The target is guanylate kinase from Pasteurellaceae.

Target sequence: MKTIFILPPSREELKKRLVGRGQDSEETIAKRMAEAKSEISHYSEFDYVIVNDDFQQALSELKAILTAERLKLASQEIRHKALIEQLLAK

Starting minibinder: MKKYEFEFPSGGLKIVYEEDPEEGFPKAIKIYLPNGSPLRIKADFAESAKELLKELAEEIKEEEQ

The structures and binding effects described here, however plausible, are computed predictions rather than measurements.

## Variant 1

The binder loop mutations P34→I and D44→L raise predicted affinity. D44 has a salt bridge to target R17 and a backbone hydrogen bond to target I6; leucine trades both for nonpolar contact with the target's F5, P8 and I40. Isoleucine 34 loses most of proline's contact with target S75, I78 and R79. Burying the leucine may explain the gain, though neither mutation is tested alone. This variant becomes the current lead.

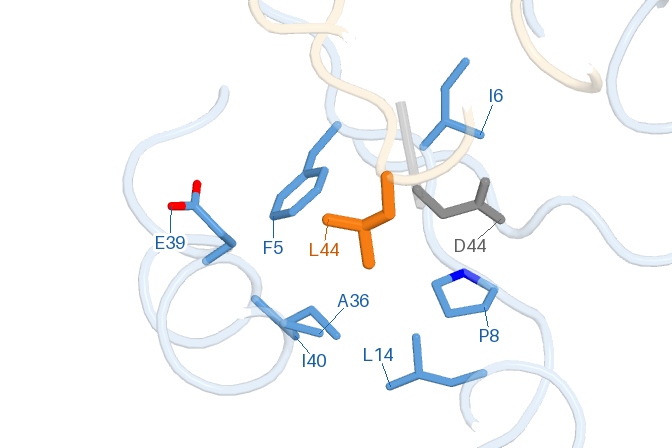
D44→L near target F5, P8 and I40, with the old side chain gray, the new one orange and target residues blue. Throughout, dashed lines are the polar contacts of just the one model drawn; the description keeps to bonds found in a majority of the models.

## Variant 2

With F45→M, L52→F, I60→W and E63→L, the binder is far less likely to bind, by the model. No reliable complex is predicted. In the lead, binder F45 meets target L14, R17 and L18, while helix residues L52, I60 and E63 engage the target between F55 and L66. Larger rings may crowd that helix face, but the cause is not isolated.

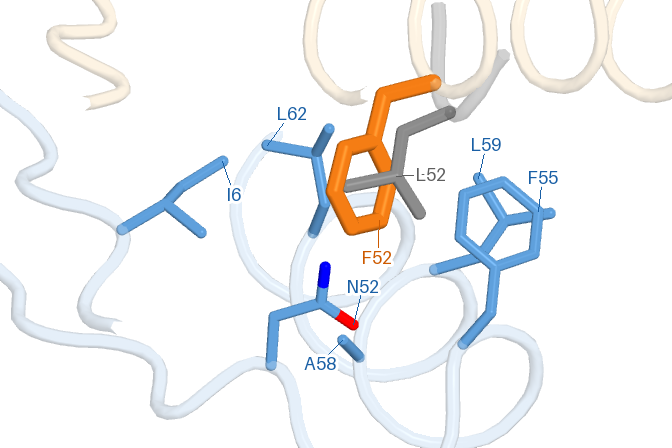
L52→F beside target F55, A58 and L59.

## Variant 3

Combining L13→N, L33→H, E59→L and E63→K lowers predicted affinity sharply, leaving the binder's placement uncertain. The original leucines cover target L66, E69 and R70, and both glutamates pair with target K63. Losing nonpolar cover and charge pairing together is a plausible cause.

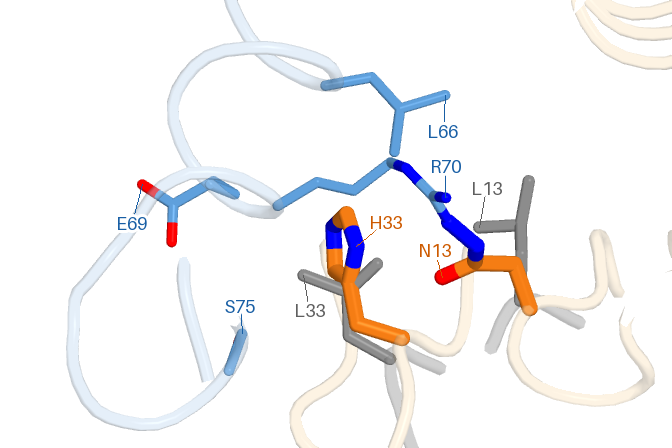
L33→H and L13→N near target L66, E69 and R70.

## Variant 4

E23→I and E55→R leave predicted affinity about the same, so neither is kept. Binder position 23 has no lasting contact either way. At 55, arginine lies against target F55 and L59 just as glutamate does, suggesting that this contact uses the side chain's carbon stem more than its charge.

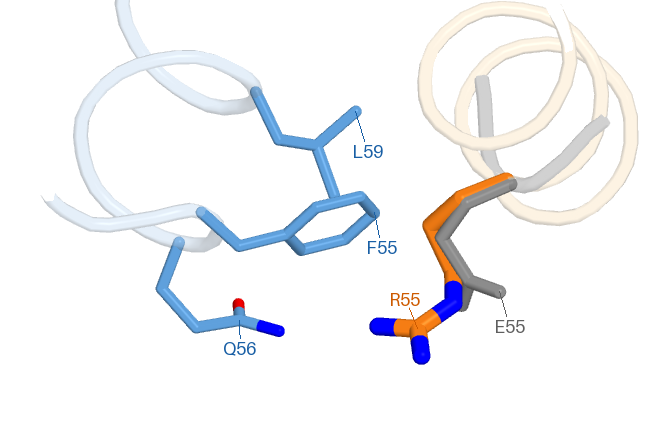
E55→R beside target F55, Q56 and L59.

## Variant 5

Predicted affinity is lower with F25→I and L56→F. Binder residue 25 lets go of target L18 and A36. Phenylalanine 56 still touches target K63 and L66 but misses L62, which leucine reaches. Either loss could matter; a bigger side chain does not necessarily fill a site better.

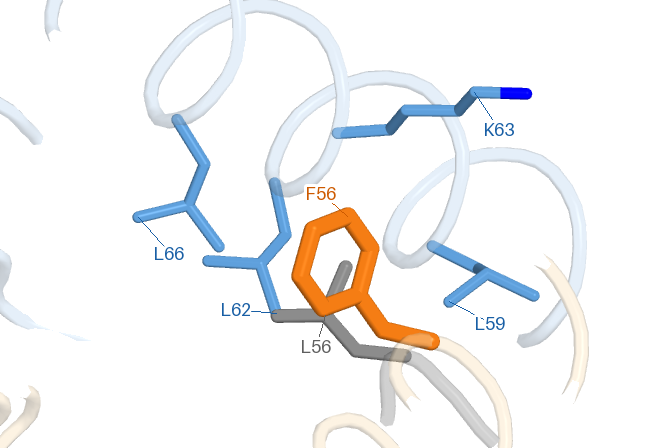
L56→F among target L62, K63 and L66.

## Variant 6

G11→L alone makes little difference to predicted affinity. Unlike glycine, the leucine rests against target R70, and its backbone hydrogen-bonds to that residue. However, binder E64 loses its salt bridge to the same arginine, so the changes may cancel. The lead is unchanged.

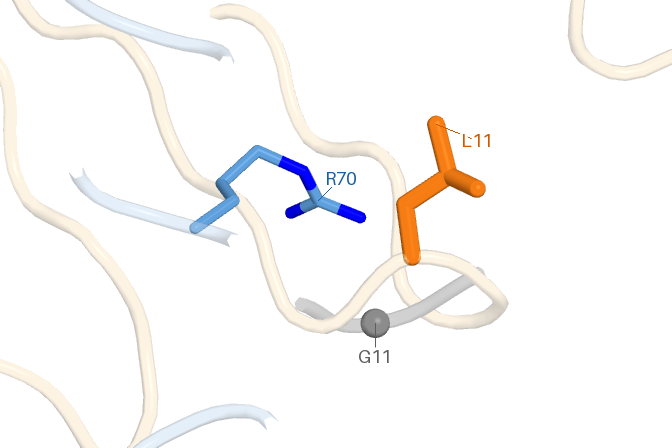
G11→L beside target R70, with the earlier binder superimposed on the new pose.

## Variant 7

N35→M with L39→N makes binding much less likely, by the model, which finds no dependable arrangement. In the lead, N35 touches target A74 and I78, and L39 sits against target K2, L66 and E69. L39 belongs to the binder strand that pairs with the target's backbone, so a polar replacement may undermine that pairing, although the loop mutation could contribute.

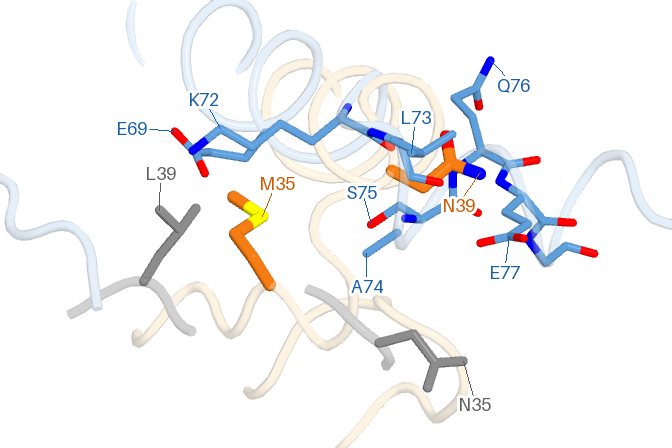
L39→N and N35→M near target E69, A74 and I78, with the variant superimposed on the earlier pose.

## Variant 8

The single mutation R40→V gives higher predicted affinity. This strand position keeps its contact with target M1 and its backbone hydrogen bonds to target K2 and I4, so its own contacts do not explain the gain. Valine's β-branched shape favors strands and may steady the pairing. Binder I34 also gains contact with target S75 and R79. V40 joins the current lead.

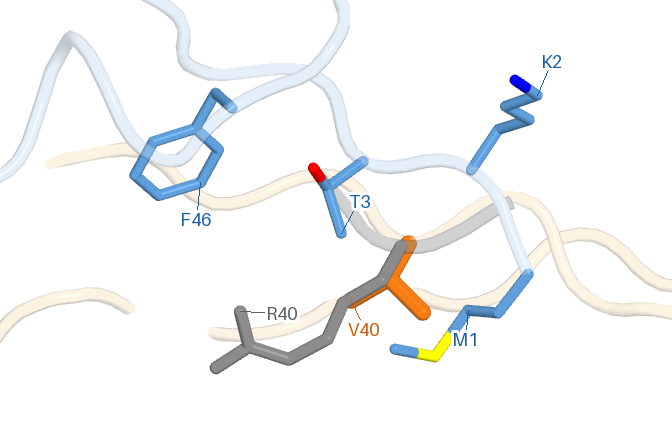
R40→V beside target M1, K2 and T3.

## Variant 9

Together, K42→L, F45→A, S48→E and L53→I leave predicted affinity roughly level and are not carried forward. Leucine 42 preserves the backbone bonds to target I4 and I6, and position 53 loses only a marginal contact. Alanine 45 cannot reach target L14 and L18, while glutamate 48 gains a salt bridge to target R17 and a hydrogen bond to target N52. Gains and losses may balance.

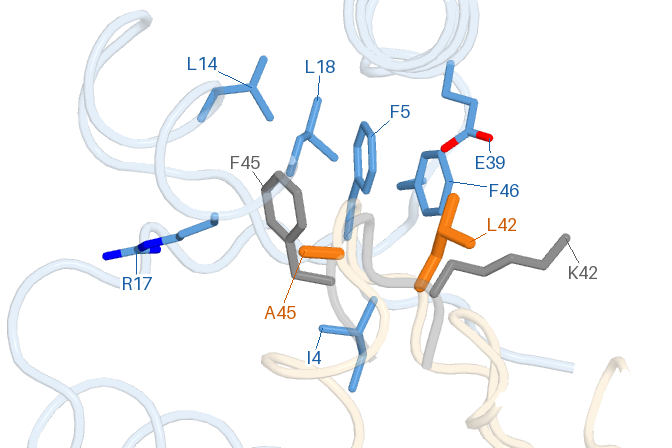
K42→L and F45→A near target F5, L14, R17, L18 and F46.

## Variant 10

The set F25→V, I34→M, N35→S and L56→Q lowers predicted affinity. Serine 35 stays beside target A74, but the other positions shed target contacts: 25 loses A36 and E39, 34 loses S75 and R79, and 56 loses L62. Polar glutamine probably suits that leucine-rich patch poorly, though its share is unknown.

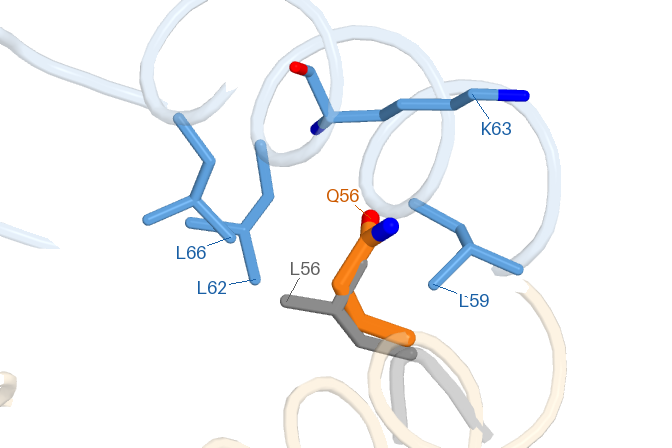
L56→Q among target L59, L62, K63 and L66.

## Variant 11

A binder carrying S37→K and L52→Y is less likely to bind, by the model. Position 37 loses only a glancing contact with target M1. Tyrosine 52 keeps leucine's target neighbors F55, A58 and L59, adds I6 and L62, and hydrogen-bonds to target N52. These richer contacts do not explain the decline; the ring may simply fit too tightly.

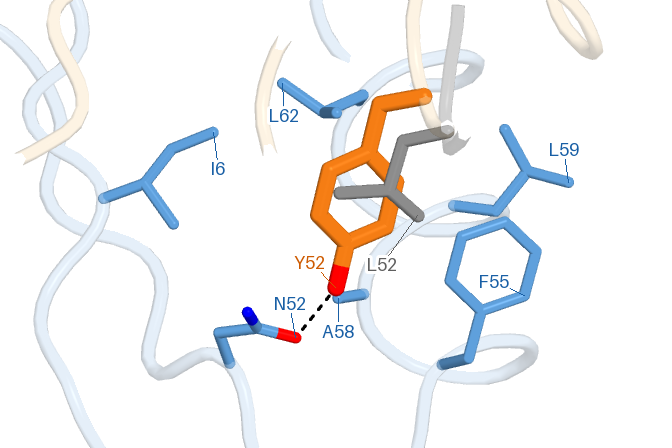
L52→Y among target I6, N52, F55 and L62.

## Variant 12

L52→Y returns with I34→R, L39→I and L53→V, and predicted affinity is again lower. The tyrosine makes the same contacts. Arginine 34 retains only target I78, isoleucine 39 exchanges target K2 for I4, and valine 53 sits clear of the target. Two declines cast suspicion on the shared tyrosine without isolating it.

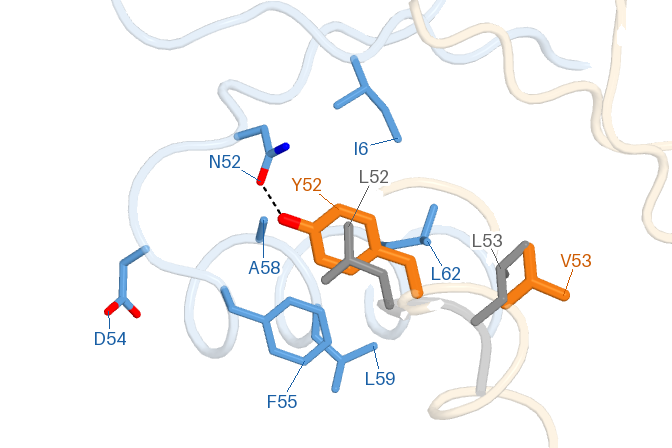
L52→Y and L53→V near target N52, F55, L59 and L62.

## Variant 13

K42→W and E64→K reduce predicted affinity. Tryptophan keeps lysine's backbone bonds and its contacts with target F5 and F46, while position 64 loses a faint contact with target R70. The contacts explain little, although a lysine near that arginine could be repelled.

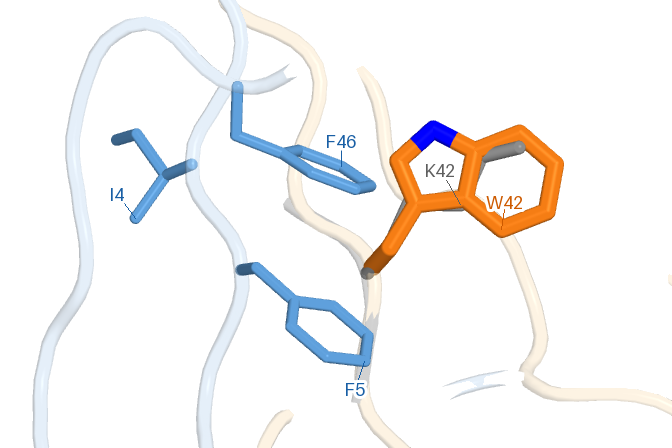
K42→W beside target I4, F5 and F46.

## Variant 14

With the aromatic mutations N35→F, K42→Y, F45→W and L56→Y, the model finds binding less likely. Tyrosine 42 keeps the same partners, and tryptophan 45 swaps target L18 for P8. Phenylalanine 35 moves from target A74 to S75 and I78, possibly displacing binder I34, which loses contacts. Like the earlier replacements at 56, tyrosine misses target L62.

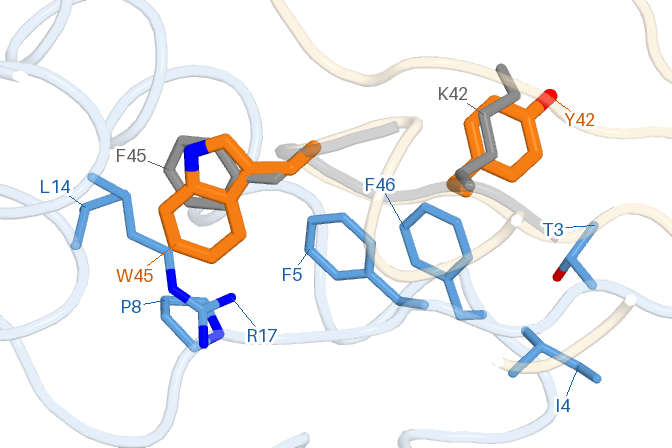
K42→Y and F45→W near target F5, P8, L14, R17 and F46.

## Variant 15

G11→L, N35→D, P38→V and S48→E give much higher predicted affinity. Aspartate 35 keeps its contact with target A74 and adds a salt bridge to K72 and a hydrogen bond to S75. Binder S37 now bonds to target K72 too. Glutamate 48 replaces serine's hydrogen bond to target R17 with a salt bridge and also bonds to target N52. Valine 38 maintains the backbone pairing with target K2, while leucine 11 only grazes the target.

The new charge pairs are an attractive explanation. Yet G11→L and S48→E both appear in earlier neutral variants, so the gain may depend on position 35, position 38 or the combination. All four enter the current lead.

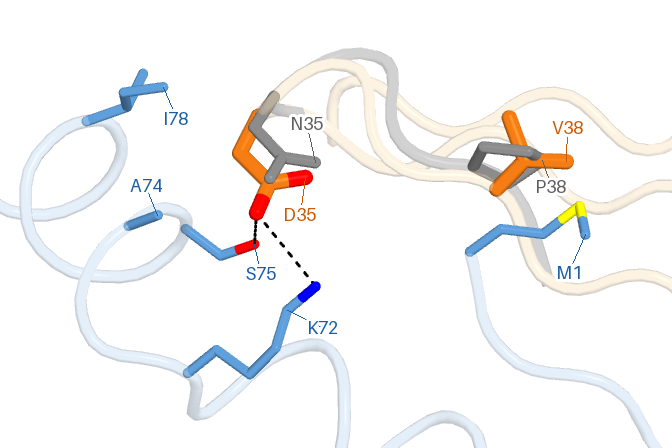
N35→D and P38→V near target M1, K72, A74 and S75.

## Variant 16

Introducing L11→W, S37→E, V38→Q and V40→Y makes predicted affinity far lower. The backbone pairing survives, and tryptophan 11 and tyrosine 40 even gain contact with target R70 and T3, respectively. Residue 37 switches its hydrogen bond from target K72 to the backbone of target M1. That switch and the loss of two strand-favoring valines may contribute, but the contacts hardly account for so large a drop.

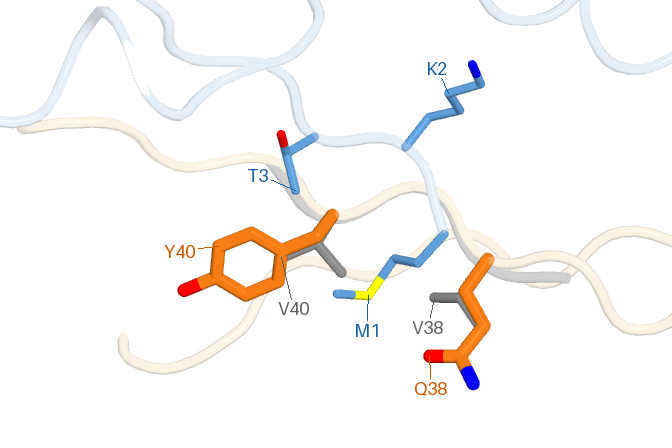
V40→Y and V38→Q beside target M1, K2 and T3.

## Variant 17

After E22→Y and K42→E, binding is less likely, by the model. Binder position 22 stays off the interface. In the current lead, K42 forms a salt bridge with target E39; glutamate keeps the backbone bonds but loses that bridge and the contact with target F5. Repulsion between the two acids is a reasonable inference.

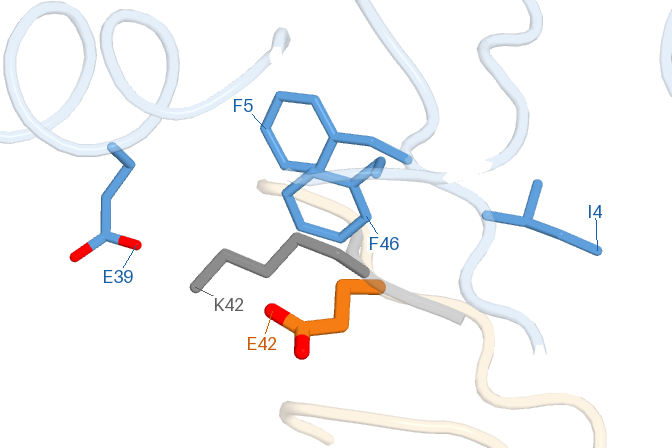
K42→E beside target F5, E39 and F46.

## Variant 18

Pairing K42→E with L56→F lowers predicted affinity greatly. The bridge to target E39 disappears again, phenylalanine again misses target L62, and binder E63 loses its bridge to target K63. Both mutations appear in earlier declines, and their costs may add up here.

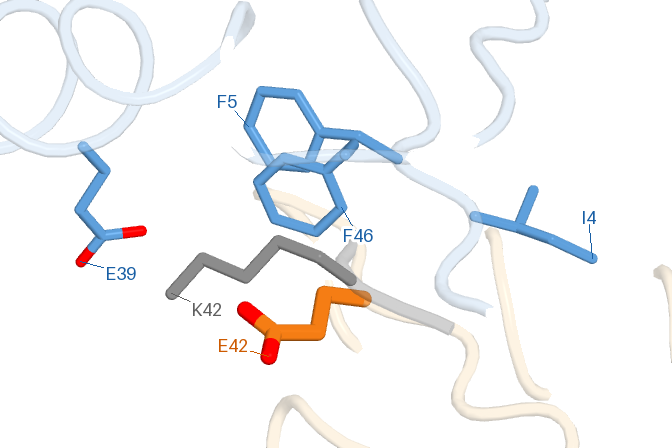
K42→E near target I4, F5, E39 and F46.

## The final design and what the target favors

The best design is variant 15, with far higher predicted affinity than the start. It carries G11→L, P34→I, N35→D, P38→V, R40→V, D44→L and S48→E.

Final sequence: MKKYEFEFPSLGLKIVYEEDPEEGFPKAIKIYLIDGSVLVIKALFAEEAKELLKELAEEIKEEEQ

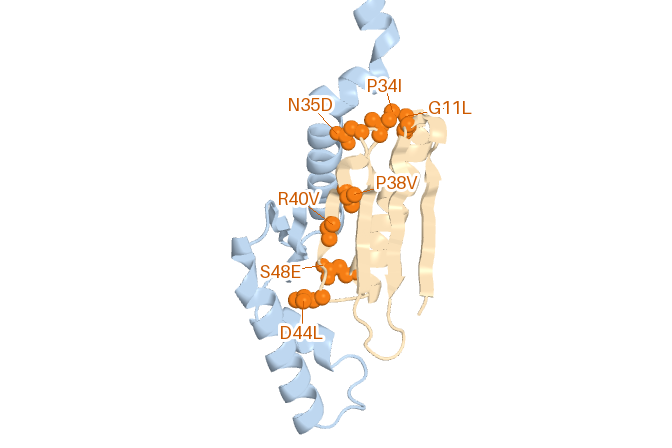
The final complex, with the target pale blue, the binder pale orange and side chains that differ from the start as orange spheres.

The predictions favor a binder strand at positions 38–42 that pairs with the backbone of target K2, I4 and I6. Valine at 40 is the only isolated gain, and the best design flanks it with nonpolar V38, L39 and I41. In the following loop, binder L44 and F45 cover nonpolar target surface, although alanine at 45 is tolerated in one combination. On the binder helix, leucines at 52 and 56 suit the target face running from F55 to L66.

Around this core, the model favors complementary charges: binder D35 with target K72, binder K42 with target E39, binder E48 with target R17, and binder E59 and E63 with target K63. It disfavors designs with an acid at 42, a polar residue at 39 or 56, or aromatic rings at 40, 42, 52 or 56, though all these warnings come from combined mutations. Matching size and charge appears to count for more than adding contacts.